Swapping side chains on a minibinder for a pectin degradation protein

The target is a bacterial pectin degradation protein: MFVLDSQIASEELDNGVVRKIKGYIDDLMLVELTWKAGQEGVLHHHPHRQCDYVVKGRFEVTLGGEKRALGPGDCFYVKADVPHGVKALEDGGVLLDIFTPMREDFIK

The starting binder is: GSKKLSPEERAARKALIARLEELIEEARKAGMSKQQLKQYRNILELFEEKDYPADQIEFIVNHVAEKVEEQKEAERRARRRR

Computed backbone of the complex, before any changes:
Amino acid sequence: MFVLDSQIASEELDNGVVRKIKGYIDDLMLVELTWKAGQEGVLHHHPHRQCDYVVKGRFEVTLGGEKRALGPGDCFYVKADVPHGVKALEDGGVLLDIFTPMREDFIK
Amino acid sequence: GSKKLSPEERAARKALIARLEELIEEARKAGMSKQQLKQYRNILELFEEKDYPADQIEFIVNHVAEKVEEQKEAERRARRRR
Repeated sequence: MFVLDSQIASEELDNGVVRKIKGYIDDLMLVELTWKAGQEGVLHHHPHRQCDYVVKGRFEVTLGGEKRALGPGDCFYVKADVPHGVKALEDGGVLLDIFTPMREDFIK
Repeated sequence: GSKKLSPEERAARKALIARLEELIEEARKAGMSKQQLKQYRNILELFEEKDYPADQIEFIVNHVAEKVEEQKEAERRARRRR
């Protein structure tokens, strides 16, 4: 399955972050999030395992009992139900979120 | 991992969970959003149901305390401008 960025609708979330669901097959989902400086992904947890990749910008990441600033090329991995949150440190920051299983709650 | 917790660690976990419950009420009174309060309550339930390590609970509790203080300060500044 191919997914073309020009054909993907974006959604502005309540915190101002722009989300693009890049697609999913079976239990694997890819999401792109675009941020402005100071925007936060509130601290939360979910049963879905997650891997994040920083495409652009810098992010302060809270993950379990740690906090770290990440830049382009850096990643973090979230085991099921580990509390995590992010804060964008620069305008135009871009994170890729990979979930398994897929976030069905994002689809409706 | 979480097979057996010492009595000291169990007591520390209970105190931290009680502190988080207090912080959630402080956040509500300070006008924190319903969405954020719901997420904090979900985390409280997680800590009550799972043997999450006390040091990681403490780190999260400290993070929540910082956010509650930021909310209280923002509310105080808004009141002074009105």

Every structure and binding verdict here is a prediction from a modeled interface, not a measurement.

The first step makes the swaps Q39->A, Q56->Y and E75->R in the starting binder, our template until something beats it. Q39, in helix 2, rests on target V42 and H44. In helix 3, Q56 grazes target G64 and G65, and E75 has no steady partner. Is the prediction a gain, a loss or a wash? A loss. The variant has no reliable pose, so the cause is uncertain, though alanine may be too short to replace Q39.

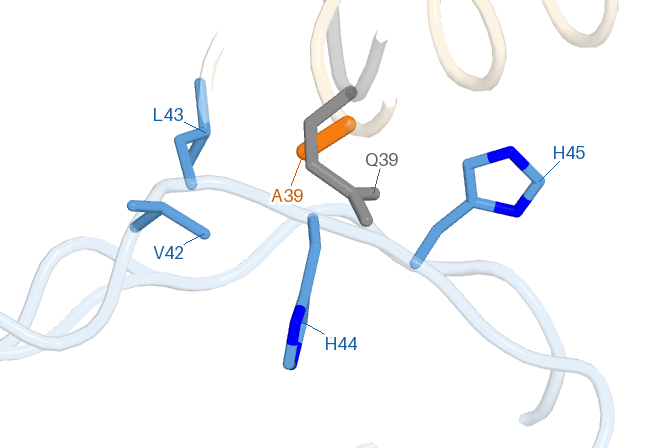
Q39->A near target V42 and H44, with the old side chain gray, the new one orange and target residues blue. Each close-up shows one of several predicted models, with close polar atoms joined by dashes; the description keeps to bonds found in a majority of the models.

Next come L46->F and F59->L. L46, in helix 2, sits against target H45 and P83, while F59, in helix 3, lies along target G65, E66 and K67. Tighter or looser predicted binding? Looser. The model cannot place this variant with confidence. Both swaps stay hydrophobic, which suggests that shape matters too.

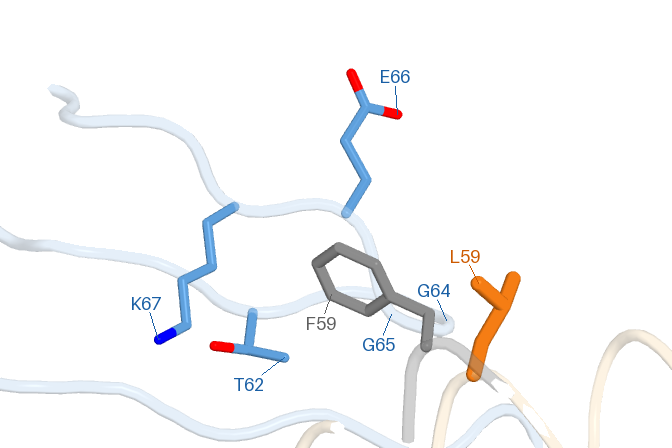
F59->L beside target G65, E66 and K67.

Now take N42->L, F59->Y and I60->V. N42 makes a backbone hydrogen bond to target H45, F59 covers target G65 through K67, and I60 meets target L43 and P83. True or false: predicted binding weakens? False; it barely shifts, and the template stays. L42 and V60 keep the old contacts, while Y59 lies on target T62 and G65. Binder I43 picks up target P83, and binder H63 loses target T62, so small changes may cancel out.

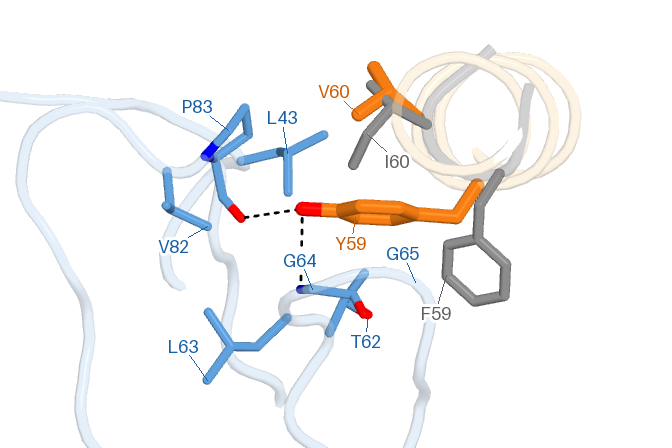
F59->Y and I60->V among target L43, T62, G65 and P83.

Y52->L changes a loop residue that brushes target V82 and P83, and F59->S removes the ring lying along target G65 through K67. Better, worse or a tie in the model? Worse. No dependable pose emerges, but serine plausibly covers too little of that stretch.

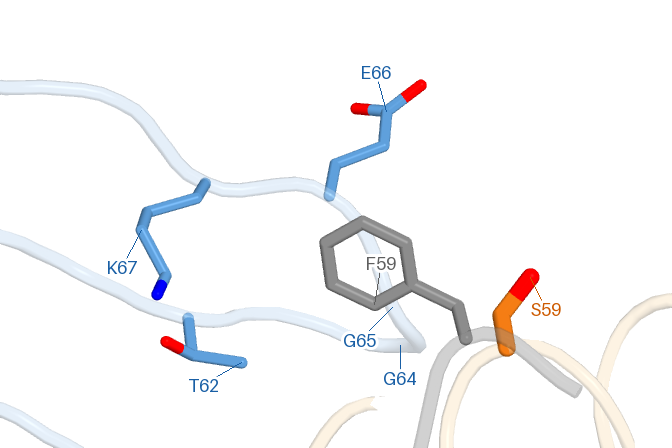
F59->S beside target G65, E66 and K67.

L46->R, Y52->R and I60->T alter residues around target P83, with L46 also touching target H45 and I60 touching target L43. Quick check on the prediction: gain, loss or wash? A large loss, with no settled pose. Charged and polar groups probably suit the nonpolar proline and leucine poorly.

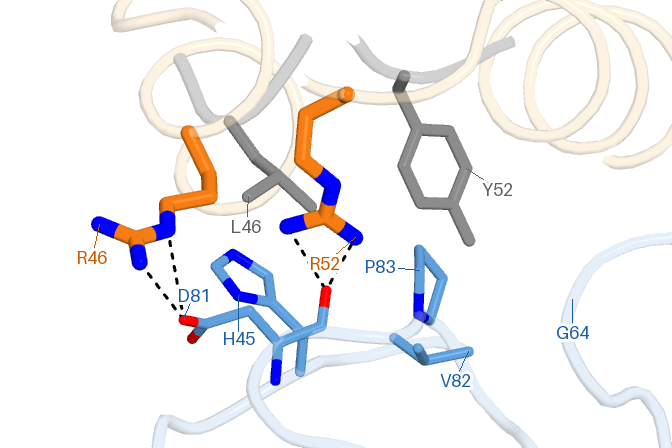
Y52->R and L46->R near target H45, D81 and P83.

In helix 2, the next step combines Q35->N, Q36->R and N42->R. Q35 grazes target D14, Q36 leans on target V42, and N42 has its backbone bond to target H45. Should we expect tighter or looser binding? Tighter, and this becomes the template. N35 skims target V42, while R36 keeps its V42 contact and adds a salt bridge to target E40. R42 retains the backbone bond, lies against target H45 and adds a hydrogen bond to that residue's backbone. Arginine's reach may help, but no swap is tested alone.

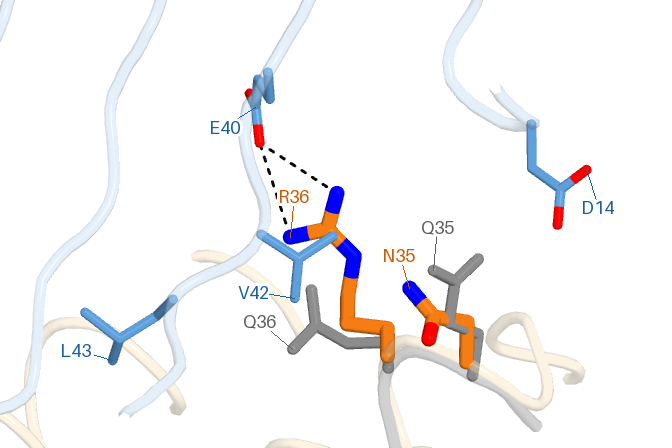
Q36->R and Q35->N near target D14, E40 and V42.

R36->E reverses the charge facing target E40, and L46->M replaces a leucine now touching target H45, D81 and P83. True or false: the modeled binder gets weaker? False; it holds about level, and the template is unchanged. E36 loses the salt bridge but still meets target V42, and flexible, nonpolar M46 keeps leucine's partners. The bridge appears dispensable.

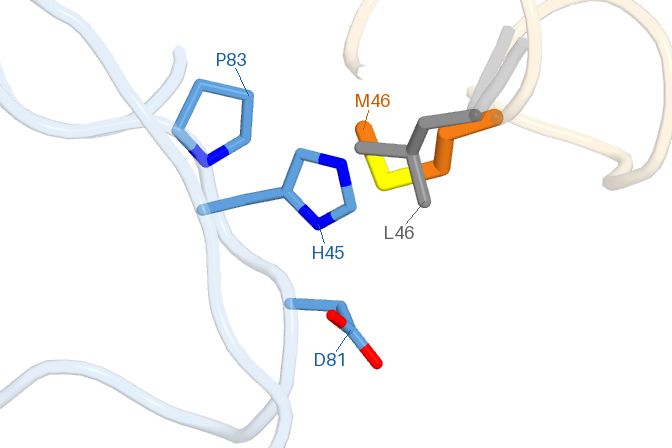
L46->M beside target H45, D81 and P83.

Then come Y52->T and I60->L. In this template Y52 touches target P83 and hydrogen bonds to the backbone of target D81, while I60 rests on target L43. Which tag fits the prediction: better, worse or tie? Better, so both swaps carry forward. T52 has no lasting contact, but L60 reaches target L43, G64 and P83. Leucine branches farther from the backbone than isoleucine and may fit this patch more fully, though the loop swap could contribute.

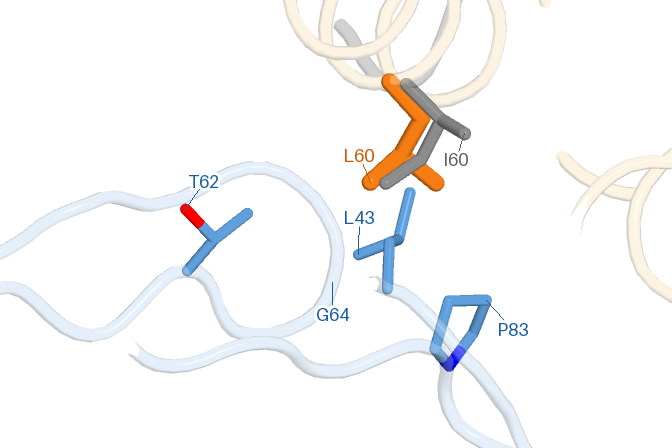
I60->L among target L43, G64 and P83.

Q39->S shortens the residue on target V42 and H44, and H63->V shortens one on target L43. A computed gain, loss or wash? A loss. Both new side chains only skim the target, and binder R42 no longer nestles against target H45. They seem too short to maintain the packing.

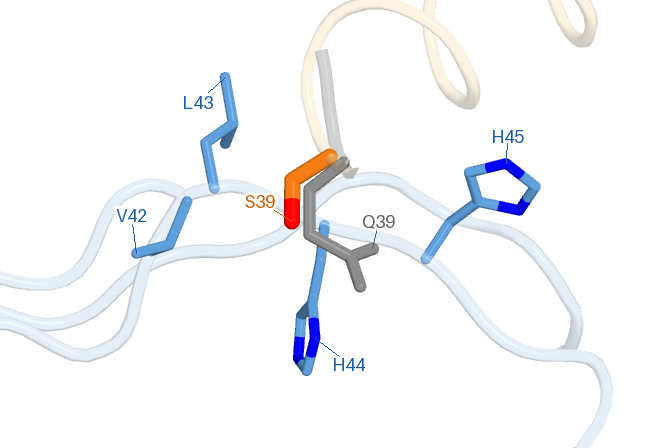
Q39->S near target V42, L43 and H44.

R36->Q replaces the arginine on target E40 and V42, while Q39->N trims the glutamine on target V42 and H44. Tighter or looser in the model? Far looser, with no trustworthy pose. Since position 36 has already tolerated losing its salt bridge, suspicion falls on the shorter reach of N39.

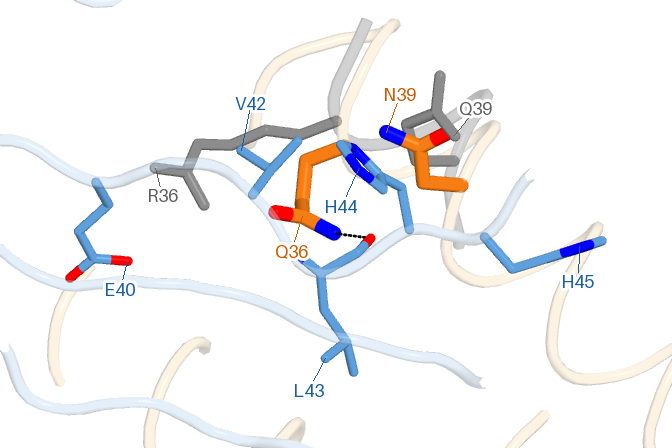
Q39->N and R36->Q near target E40, V42 and H44.

Consider Q39->F, F59->S and H63->L. The old residues touch the target at V42 and H44, at G65 through K67, and at L43, respectively. True or false: expected binding weakens? True, and by a lot. Without a reliable pose, crowding at binder position 39 and lost coverage at 59 are only guesses.

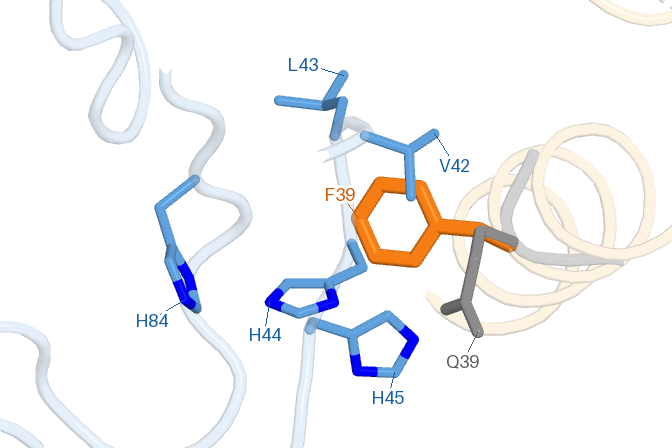
Q39->F near target V42 and H44, with the variant laid onto the template's pose.

R42->T changes the binder's contact with target H45. It comes with K67->H in helix 3, where the binder's lysine forms a salt bridge with target E40 and sits near the like charge of target K87. Is the prediction better, worse or a tie? Far worse, and the binder's placement is uncertain. Histidine, shorter and mostly neutral, probably cannot keep the bridge, and threonine may suit the helix poorly.

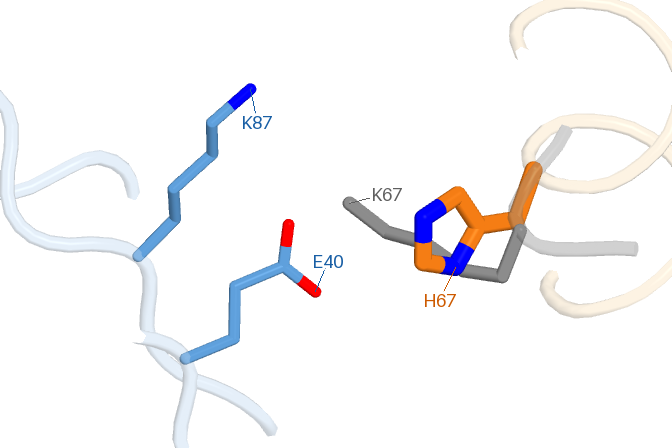
Binder K67->H near target E40 and K87.

Another step joins Q39->P, R42->N and F59->H. Q39 contacts target V42 and H44, R42 holds target H45, and F59 spans target G65 through K67. Predicted gain, loss or wash? A heavy loss. There is no firm pose to explain it, but proline tends to disrupt helices and may distort helix 2.

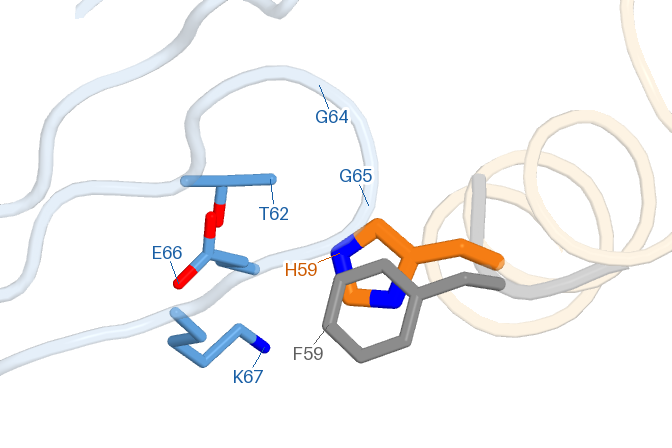
F59->H near target G65, E66 and K67, overlaid on the template's pose.

R36->V and Y40->V replace binder residues on target V42, with R36 also bridging to target E40, while F59->H changes the ring along target G65 through K67. Tighter or looser computed binding? Much looser, with no convincing pose. Valines may cover V42 poorly, or histidine may be a poor substitute for the larger, less polar phenylalanine.

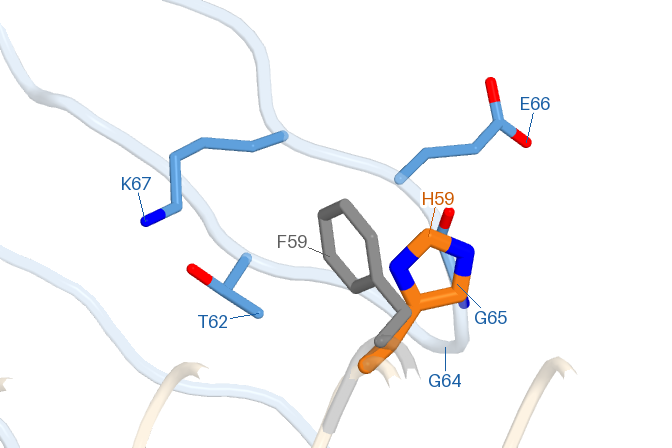
F59->H beside target G65, E66 and K67, with this variant placed in the template's pose.

E66->K and E70->D both sit in helix 3. Binder E66 forms a salt bridge with target K67, and binder E70 lies near the like charge of target E40. True or false: predicted binding gets weaker? True, far weaker. The pose is unresolved, but turning a salt bridge into a pair of repelling lysines is a likely cause.

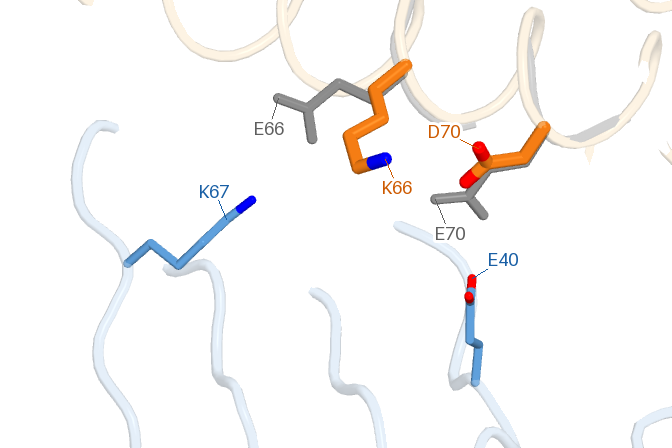
Binder E66->K and E70->D near target K67 and E40, laid onto the template's pose.

R36->S and R42->L replace the arginine on target E40 and V42 and the one on target H45. How does the model tag this variant: better, worse or tie? Better, and it becomes the template. S36 only brushes target V42, L42 keeps just the backbone bond to target H45, and binder I43 gains contact with target H44. The helix may settle more favorably, but the contacts do not fully explain the gain.

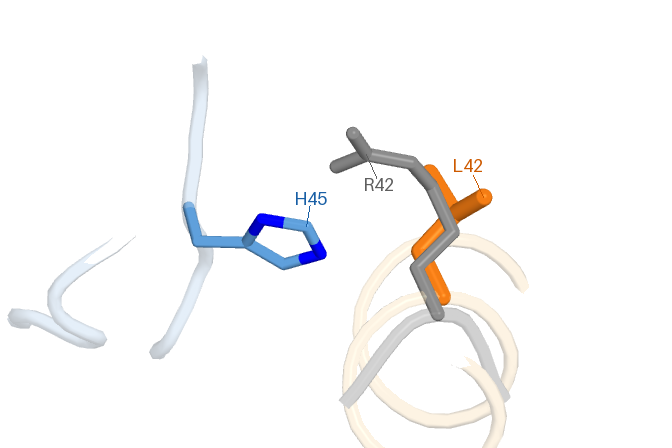
R42->L beside target H45.

The best design carries Q35->N, Q36->S, N42->L, Y52->T and I60->L, and is predicted to bind far better than the start: GSKKLSPEERAARKALIARLEELIEEARKAGMSKNSLKQYRLILELFEEKDTPADQIEFLVNHVAEKVEEQKEAERRARRRR

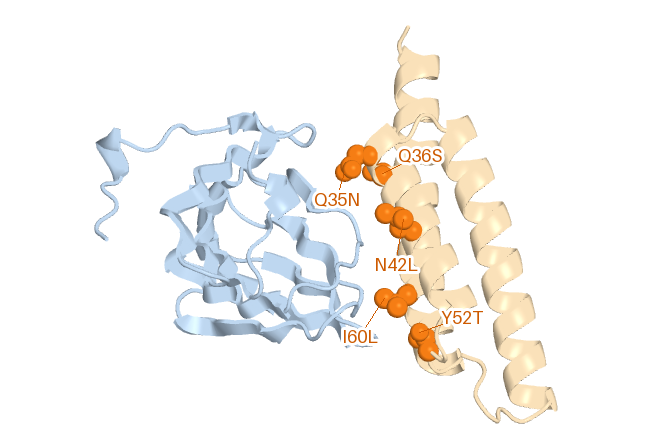
The final complex, with the target pale blue, the binder pale orange and side chains that differ from the start as orange spheres.

The predictions favor a nonpolar center, with binder I43, L46 and L60 covering the target around L43 and P83. Methionine appears acceptable at binder position 46, and 59 seems to want a large aromatic ring, phenylalanine or tyrosine, over target G65. Around that center, they favor keeping binder Q39 on target V42 and H44, binder Y40 on target V42, and binder H63 on target L43 and T62. Salt bridges run from binder E66 to target K67 and from binder K67 to target E40. Binder positions 36 and 42 need no arginine, and leucine at 42 keeps the backbone bond to target H45.

Because the swaps come in groups, individual blame is tentative. Still, the predictions argue against replacing the binder's Q39, shrinking its F59 or H63, putting charged or polar groups at 46 and 60, or removing the complementary charges at 66 and 67.